The target is the lactose phosphotransferase system repressor from Lactobacillales, possibly a single domain of it: MIKNVRLNKIIDIVKLNGGNMTTSEIASTLGVSEVTIRRDLKELEAQGKIKREHGGATSIESPKRIEFSTDEKMLLNIDKKEIIGKKLGNLIPNNSTIFLGAGTTLLLSIPYLANKHLTFITNSYPAFQFLLKYDTRVILTAGELYKKTGEFLGKIAEKSFEDINIDYALCSTNGISENKVTTSNSQQGSLQSTAMSCSNKKIIVADTSKIGTLDVITFSTLDEFDLLVSDDDWNENIKRKYSRYIEIK

The starting binder is a nanobody (VHH) of 122 residues: QVQLQESGGGSVQPGGSLTLSCAASGYFFNPYIMGWFRQAPGKENEGVAAIIPLDGNTTYADSVKGRFTISRDNAKDTVYLRMNSLKPEDTAIYYCASKDLAKIFSSKEYYWGQGTQVTVSS

This is the structural model for those sequences.
Amino acid sequence: MIKNVRLNKIIDIVKLNGGNMTTSEIASTLGVSEVTIRRDLKELEAQGKIKREHGGATSIESPKRIEFSTDEKMLLNIDKKEIIGKKLGNLIPNNSTIFLGAGTTLLLSIPYLANKHLTFITNSYPAFQFLLKYDTRVILTAGELYKKTGEFLGKIAEKSFEDINIDYALCSTNGISENKVTTSNSQQGSLQSTAMSCSNKKIIVADTSKIGTLDVITFSTLDEFDLLVSDDDWNENIKRKYSRYIEIK
Amino acid sequence: QVQLQESGGGSVQPGGSLTLSCAASGYFFNPYIMGWFRQAPGKENEGVAAIIPLDGNTTYADSVKGRFTISRDNAKDTVYLRMNSLKPEDTAIYYCASKDLAKIFSSKEYYWGQGTQVTVSS
């Protein structure tokens, strides 16, 4: 029996036998050794396709509890975005006033920022909605809604920063190449540049998949920021190259 | 309350194409994952494809890579699954599901649609 066929059969028979089988029962059912089944179960558990318990295997449960076995890794660097969020939680002092930019990376950072007694200013309606779930002080800019991303953009949005003092601006990007920091829409760039102009420290966030890519609009350069916060999956030569432009954390 | 409505199912010959849609209500550019699951007769649910509509990032199961394309229309809060080069083993009930992005690290539960049948047979 080919290994991949055997692995799939293990998943199926455990499910069909009430969601739980011992190593002995699986081995007997498939006509293979217990040593082979133990190795197979270790591999299947590492793949997230079964749970090893009580000298055997337990089926992954109903659709309400089914994970995409590769979802979190495949959902576009979610693990990398979590690493960035944790780093921001460690970097931003309690009681700070911050600008929180749009984008999935900053959105997923909120759980790591929400219990630090921060004042948040954002142009992102999705970020505002996330923050409502926490006991935080939140200012949402005015402006025209850009429905594609849920951002408020334009001069009315930018005027919302008048007389606001920001300790840290947390900005996002669609790609960084050489010293260029890029986005798809000039108003997105203008909004973040306005927030930066009111801020003591300026941080650009980007996971490593965005390094070496360009979008259509350059809105800033790395030297306009104090820090790049990224994940840890750098090629060392590439990291050395980019460290010439900016401190990387 | 979030509600998901699938459409676009039907019967097609092997090698054919079909496009499913999933319209969400109760979101307003809300940060969520939208995905497609399928359940073939006598088999467990399997994930097919997922998208984060906010940034357009996608993922695919190995069994459908290169044949299926997931996409979005955020103005309509609708996600599409274009299925090309369909095979008899793609026959299943296809379910749309969504998950609150705020809960990506703390919950494994999804909102589910009612499902739409796809049948691939000669």

Numbering runs sequentially along each chain, with no antibody scheme. Nothing here is measured in a lab: the structures and the effect of every mutant are computer predictions.

The site is mostly helical, with a loop along one edge. At the start, the binder's CDR1 covers target L107, Y125, P126 and F130 and reaches the loop around K147. CDR2 touches target L75, L76, T104 and T149, while CDR3 meets target I78, E82 and F130. Substitutions are always in the binder, and each mutant is compared with the parent sequence, the best design up to that point.

## Mutant 1

Taken together, F29→Y, D55→N and F105→L appear to strongly disfavor binding in the model. In the parent, F29 in CDR1 rests against target L145, K147 and G150, D55 in CDR2 hydrogen-bonds to target T104, and F105 in CDR3 covers target I78 and E82. The mutant cannot be placed reliably, so the added hydroxyl, the lost charge and the smaller side chain cannot be judged separately. The parent stays.

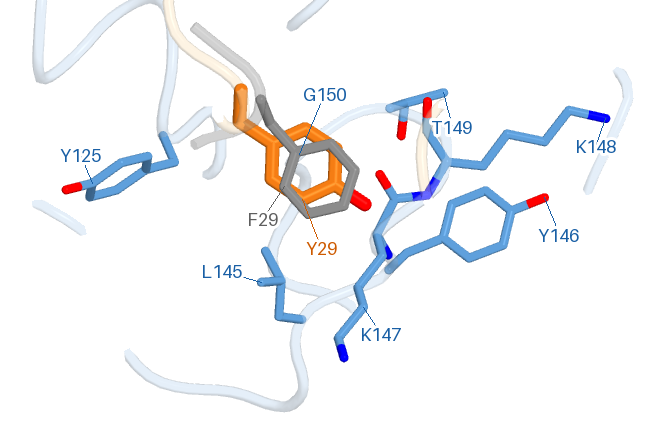
F29→Y overlaid on the parent's pose near target L145, K147 and G150, with the old side chain gray, the new one orange and target residues blue. Each close-up shows one of several predicted models, with close polar atoms joined by dashes; the discussion ignores those that don't recur across predictions.

## Mutant 2

Following D55→F, A102→L and K103→L, the complex shows impaired predicted binding. Phenylalanine cannot keep the hydrogen bond from D55 to target T104. In CDR3, A102 touches target F130 in the parent, while K103 has no consistent partner. The mutant's placement is too uncertain to show what the leucines do, and all three substitutions are dropped.

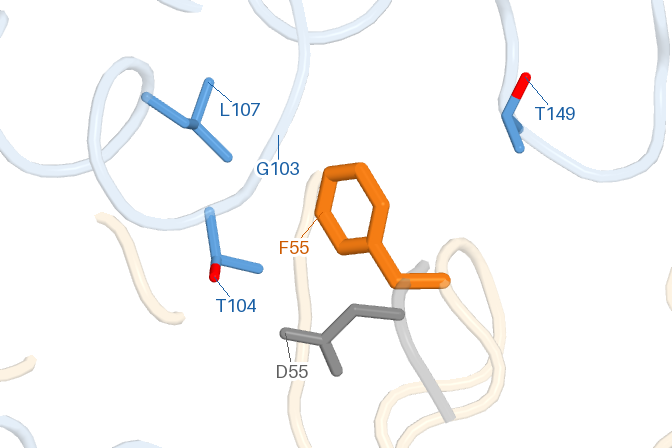
D55→F with target G103, T104, L107 and T149.

## Mutant 3

I'd call L54→D, D55→L and I104→Q a heavy loser for predicted binding. Two nonpolar side chains turn polar: L54, which lies against target T149, and I104, which lies against target I78. The hydrogen-bonding group at binder position 55 goes too. Any of these could hurt, but no dependable complex emerges to tell them apart. The parent is kept.

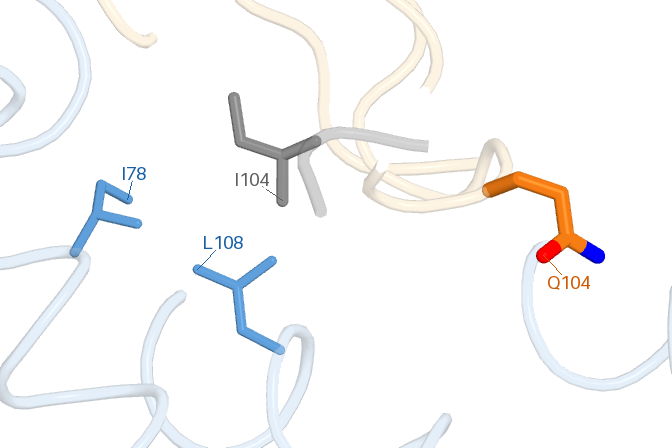
I104→Q overlaid on the parent's pose, with target I78 and L108.

## Mutant 4

Following A102→Y, the complex is predicted to be far more stable. Alanine reaches only target F130. Tyrosine spreads across target L107, Q129, F130 and K133, and hydrogen-bonds to Q129 and the backbone of P126. The binder resettles, with P31 giving up target L107 and F130, and K108 no longer lying against target E67.

The likely explanation is that alanine leaves this patch underfilled, and a large ring with a polar tip suits its mix of greasy and polar groups. This mutant becomes the parent sequence.

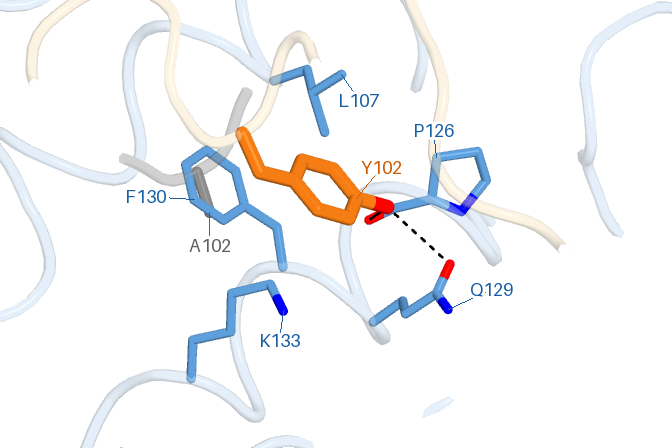
A102→Y with target L107, P126, Q129, F130 and K133.

## Mutant 5

The predicted outcome of L54→Q, T58→W and S106→Q is a large loss of binding. L54 sits against target P126 and T149, whereas glutamine only grazes target K148. W58 skims target L76 just as threonine does, and Q106 merely brushes target Y134. The binder moves, and D55 loses its hydrogen bond to target T104. Weakening this CDR2 foothold is a plausible cause, though no substitution is isolated. None is kept.

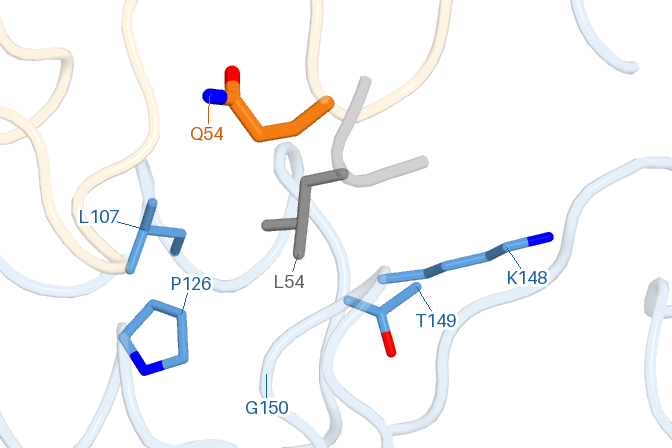
L54→Q with target P126, K148 and T149.

## Mutant 6

I33→W, D55→S and Y102→I leave the nanobody a much weaker binder in the prediction. Tryptophan adds bulk where I33 in CDR1 meets target L76, serine shortens the side chain bonded to target T104, and isoleucine removes the ring and hydroxyl of Y102. The model finds no convincing arrangement for the mutant, so the cause is unresolved. The parent stands.

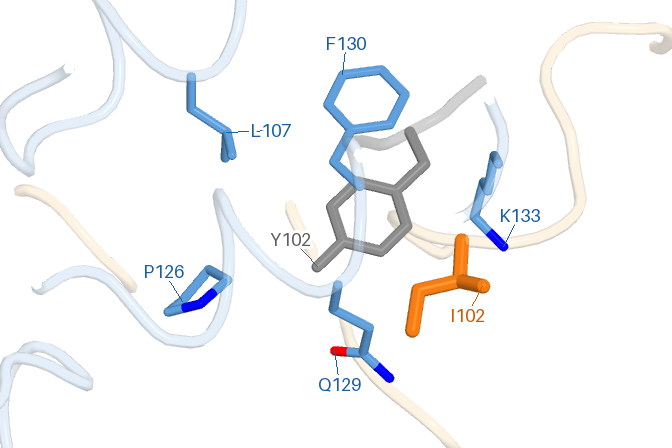
Y102→I overlaid on the parent's pose, with target L107, Q129, F130 and K133.

## Mutant 7

As a set, D55→H, T59→V and S106→M appear to sharply disfavor modelled binding. The nanobody docks differently. H55 leaves target T104 and only brushes N174. V59 in CDR2 trades target L76 for D71, M74 and L75, and M106 in CDR3 gains target F130 and K133. These new contacts belong to another binding mode and evidently do not repay what is lost. The set is discarded.

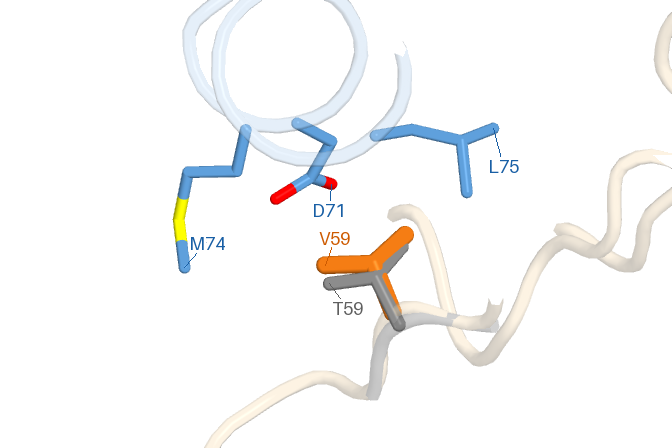
T59→V with target D71, M74 and L75, the parent binder overlaid on the mutant's pose.

## Mutant 8

Following D55→S, T58→M and K108→H, the modelled complex shows severely impaired binding. Serine keeps only a faint touch on target T104, without the hydrogen bond, perhaps because it is too short. M58 loses threonine's slight contact with target L76. H108 finds target L16, where lysine has no regular partner. The parent is retained. Every mutant so far that replaces D55 fares worse, though always with other substitutions alongside.

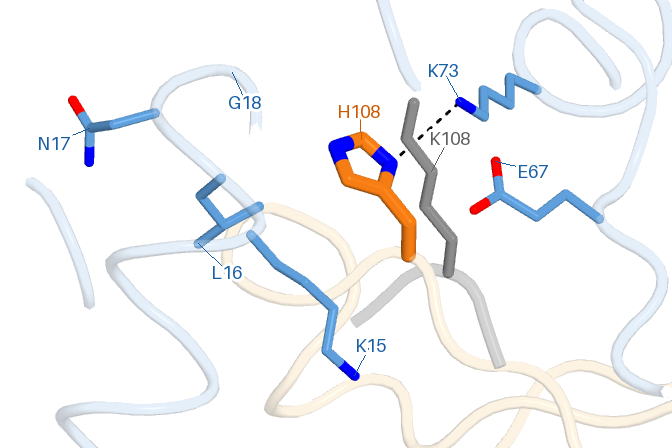
K108→H with target K15, L16, N17 and G18.

## Mutant 9

I'd call D55→F, Y102→L and E109→D a big loser for computed binding. The first two remove the side chains that hydrogen-bond to target T104, P126 and Q129. E109 in CDR3 has no lasting contact to lose. The lost bonds are reasonable suspects, but the mutant gives no trustworthy structure to check, and it is set aside.

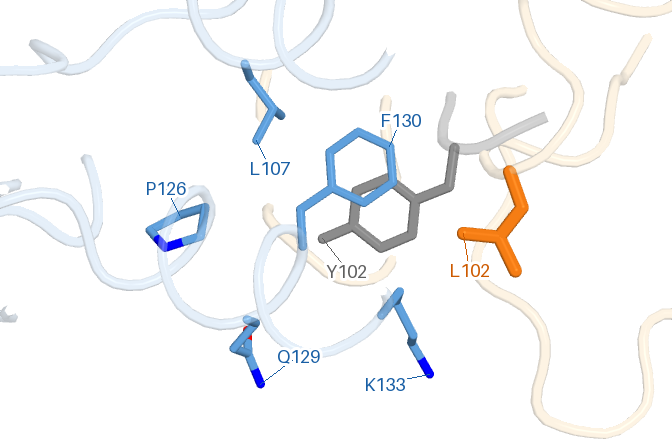
Y102→L with target L107, P126, Q129, F130 and K133.

## Mutant 10

Following G35→S, K99→L and K108→R, the complex is predicted to be more stable. Position 35 in CDR1 stays out of the interface, and L99 in CDR3 gains a light touch on target L75. Unlike the unengaged lysine, R108 lies along target L75 and forms a salt bridge with D79. The binder adjusts: F29 regains target K147 and G150 and P31 regains L107, while N30 loses a hydrogen bond to target Q129 and I104 leaves target L108.

Arginine's long stem and broad charged tip suit a leucine near an aspartate, so it is the likeliest contributor, though it is not isolated here. All three substitutions enter the parent sequence.

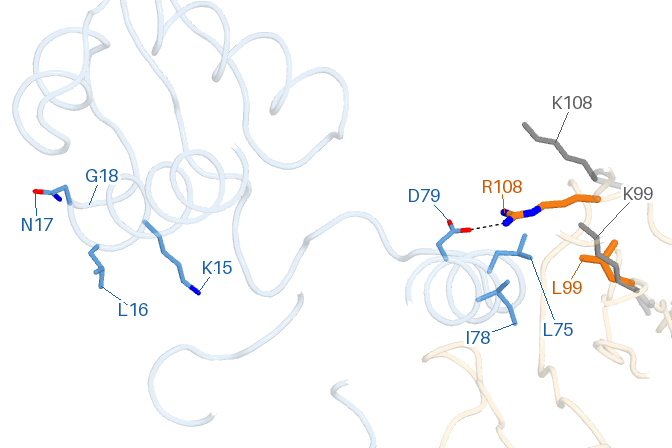
K108→R and K99→L with target L75, I78 and D79.

## Mutant 11

The expected outcome of I104→F is a major loss of binding. Phenylalanine touches the same target residues as isoleucine, L75 and I78, but its neighbors suffer. Binder F105 loses target I78 and Y112, and R108 comes off target L75. The ring seems too bulky for this spot, displacing the rest of CDR3 without gaining a partner. I104 stays.

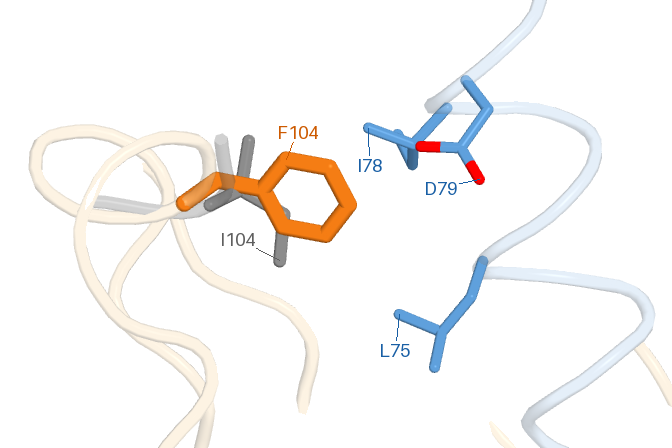
I104→F with target L75, I78 and D79, the parent binder overlaid on the mutant's pose.

## Mutant 12

Y102→I leaves the nanobody a weaker predicted binder. Isoleucine keeps target F130 and K133 but loses L107, Q129 and the hydrogen bond to the P126 backbone. Elsewhere, binder T59 leaves target M74, and framework K65 comes near the like-charged target K73. As with alanine, a smaller nonpolar side chain seems to cover too little of this patch. Y102 is kept.

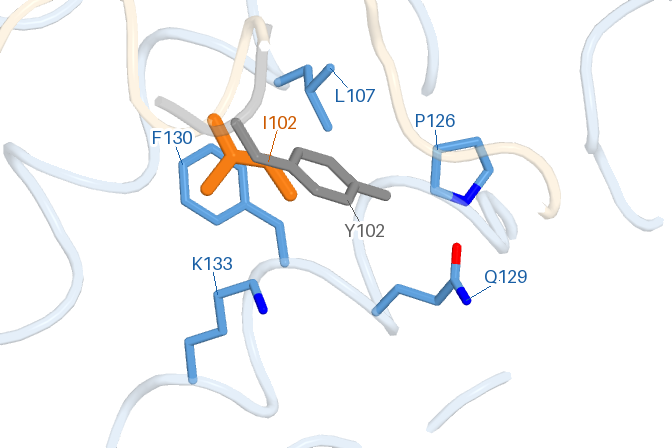
Y102→I with target L107, P126, Q129, F130 and K133.

## Mutant 13

In combination, F29→L, P31→L and Y102→I appear to be binding-neutral in the model. I102 again holds only target F130 and K133. L29 gives up phenylalanine's contacts with target P126, K147 and G150, but L31 adds target Q129 to proline's L107 and P126. Binder F28 gains target P126 and Q129, and N30 also reaches P126. Since Y102→I alone is a predicted loss, the two CDR1 substitutions together seem to compensate. The parent is unchanged.

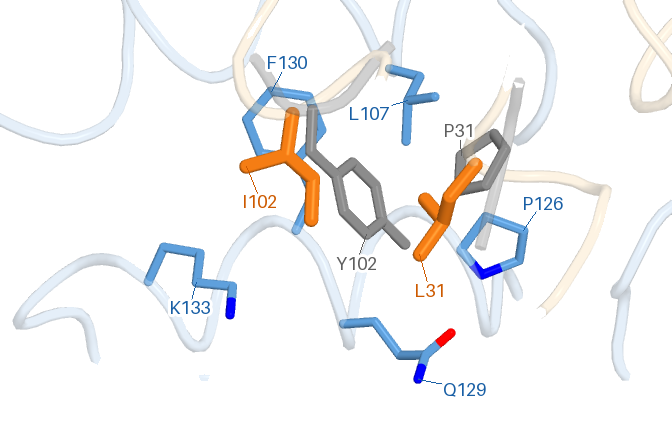
Y102→I and P31→L with target L107, P126, Q129 and F130.

## Mutant 14

Following R108→Y, the complex shows reduced predicted binding. Both the salt bridge to target D79 and the contact with L75 disappear, and tyrosine only skims target D71. A neutral ring apparently cannot stand in for a long, positive side chain here, which supports a role for arginine in mutant 10. R108 remains.

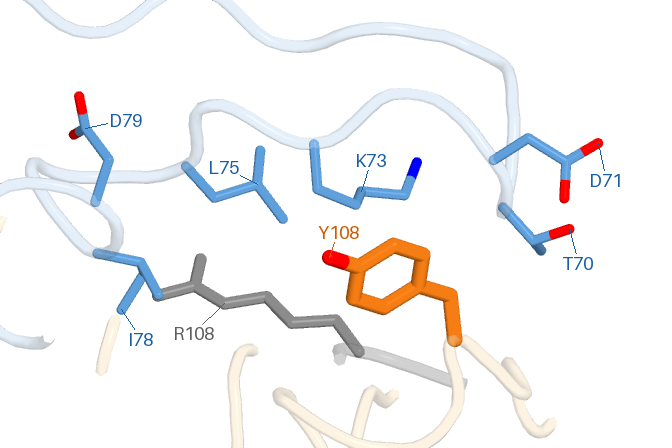
R108→Y with target D71, L75 and D79.

## Mutant 15

I'd call F29→L, N30→Y and Y102→I neutral for predicted binding. L29 keeps target G150 and exchanges P126 and K147 for Y125 and L145. Y30, like asparagine, only brushes target Q129. I102 is once more limited to target F130 and K133, and binder L54 leaves target T149. A pair of CDR1 substitutions again seems to offset the cost of I102, although the contacts do not show clearly how. The parent carries on.

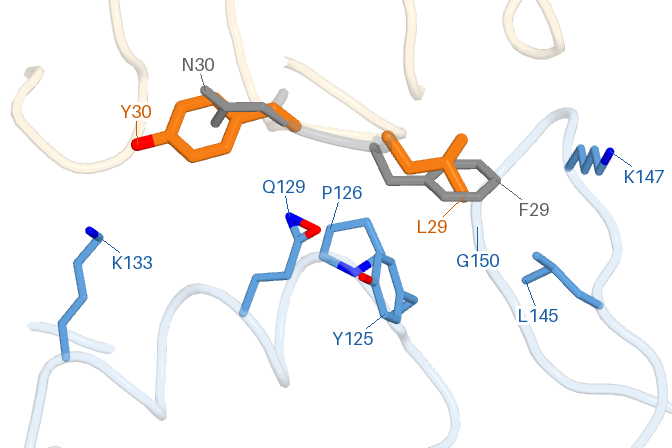
F29→L and N30→Y with target Y125, Q129, L145 and G150.

## Mutant 16

Following F29→L, N30→Y and P31→L, the complex is expected to be more stable. L29 withdraws from the target, and Y30 takes over much of the old phenylalanine's role. Where asparagine only grazes target Q129, tyrosine lies against P126, T149 and G150 and hydrogen-bonds to the backbone of K147. L31 keeps target L107 and P126.

As the binder repositions, F28 gains target P126 and Q129 and I52 gains target T104. L54 leaves target T149, Y102 leaves target L107, and D55 sits less snugly on target T104. Tyrosine can both cover the target loop and bond to its backbone, but it does not do so in mutant 15, so the benefit probably depends on its surroundings. All three substitutions join the parent sequence.

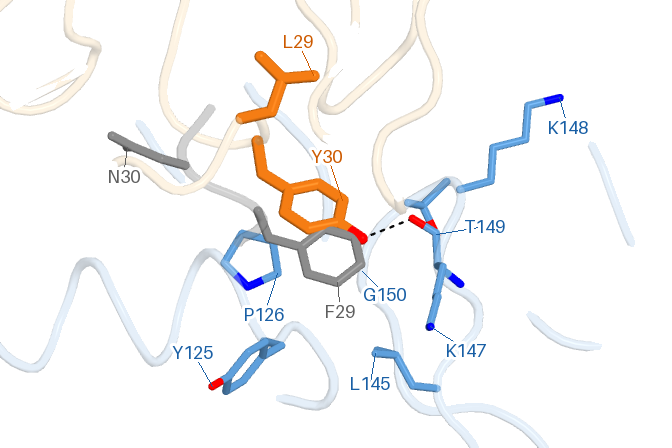
N30→Y and F29→L with target P126, K147, T149 and G150.

## Mutant 17

The computed outcome of P53→D, L54→R and F105→Y is a loss of binding. In CDR2, D53 replaces proline's glancing contact with target K148 by a hydrogen bond to T104, but D55 loses its own bond to that residue. R54 abandons leucine's seat on target G103, T104, L107 and P126 and ends up against the like-charged K148. Y105 keeps target E82 and Y112, adds P111 and bonds to the L108 backbone, but loses I78. Lost nonpolar contact and charge repulsion probably outweigh the new bonds. None of the three is kept.

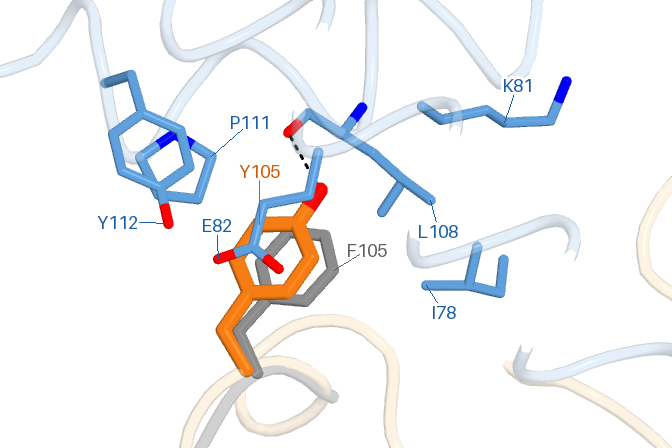
F105→Y with target I78, E82, L108, P111 and Y112.

## What the predictions favor

The best design is mutant 16, which carries F29→L, N30→Y, P31→L, G35→S, K99→L, A102→Y and K108→R. Its interface is modelled with confidence, and its predicted binding is far better than that of the starting nanobody.

Its sequence is: QVQLQESGGGSVQPGGSLTLSCAASGYFLYLYIMSWFRQAPGKENEGVAAIIPLDGNTTYADSVKGRFTISRDNAKDTVYLRMNSLKPEDTAIYYCASLDLYKIFSSREYYWGQGTQVTVSS

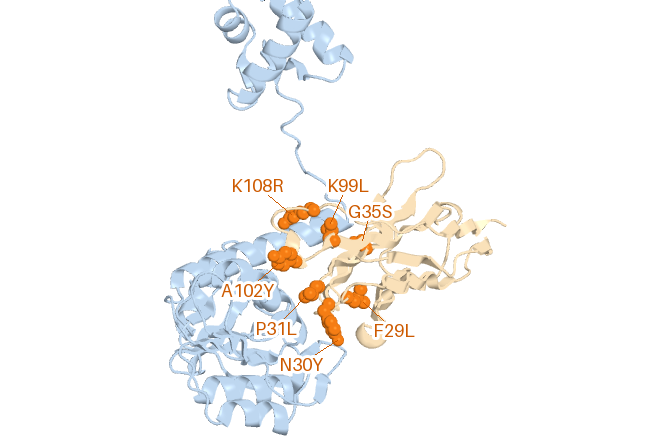
The whole final complex, with the target pale blue, the binder pale orange and side chains that differ from the start as orange spheres.

The firmest lessons come from single substitutions in CDR3. The predictions favor tyrosine over alanine or isoleucine at binder position 102, where it ends up against target F130, K133 and Y134. They favor a compact isoleucine at 104 against target I78, which leaves F105 room to cover target I78, E82, L108 and Y112. At 108 they favor arginine, lying along target L75 and pairing with D79.

The evidence for the other loops comes from combined substitutions and is less certain. In CDR1, the predictions favor L29, Y30 and L31 as a group, with Y30 on the target's K147–G150 loop and binder F28 and L31 around target P126. In CDR2, they favor a nonpolar L54 near target L107 and P126, and D55 hydrogen-bonded to target T104. The changes to avoid are a phenylalanine at 104, a smaller side chain at 102, loss of the charge at 108 and, more tentatively, a polar or charged residue at 54 or any replacement of D55.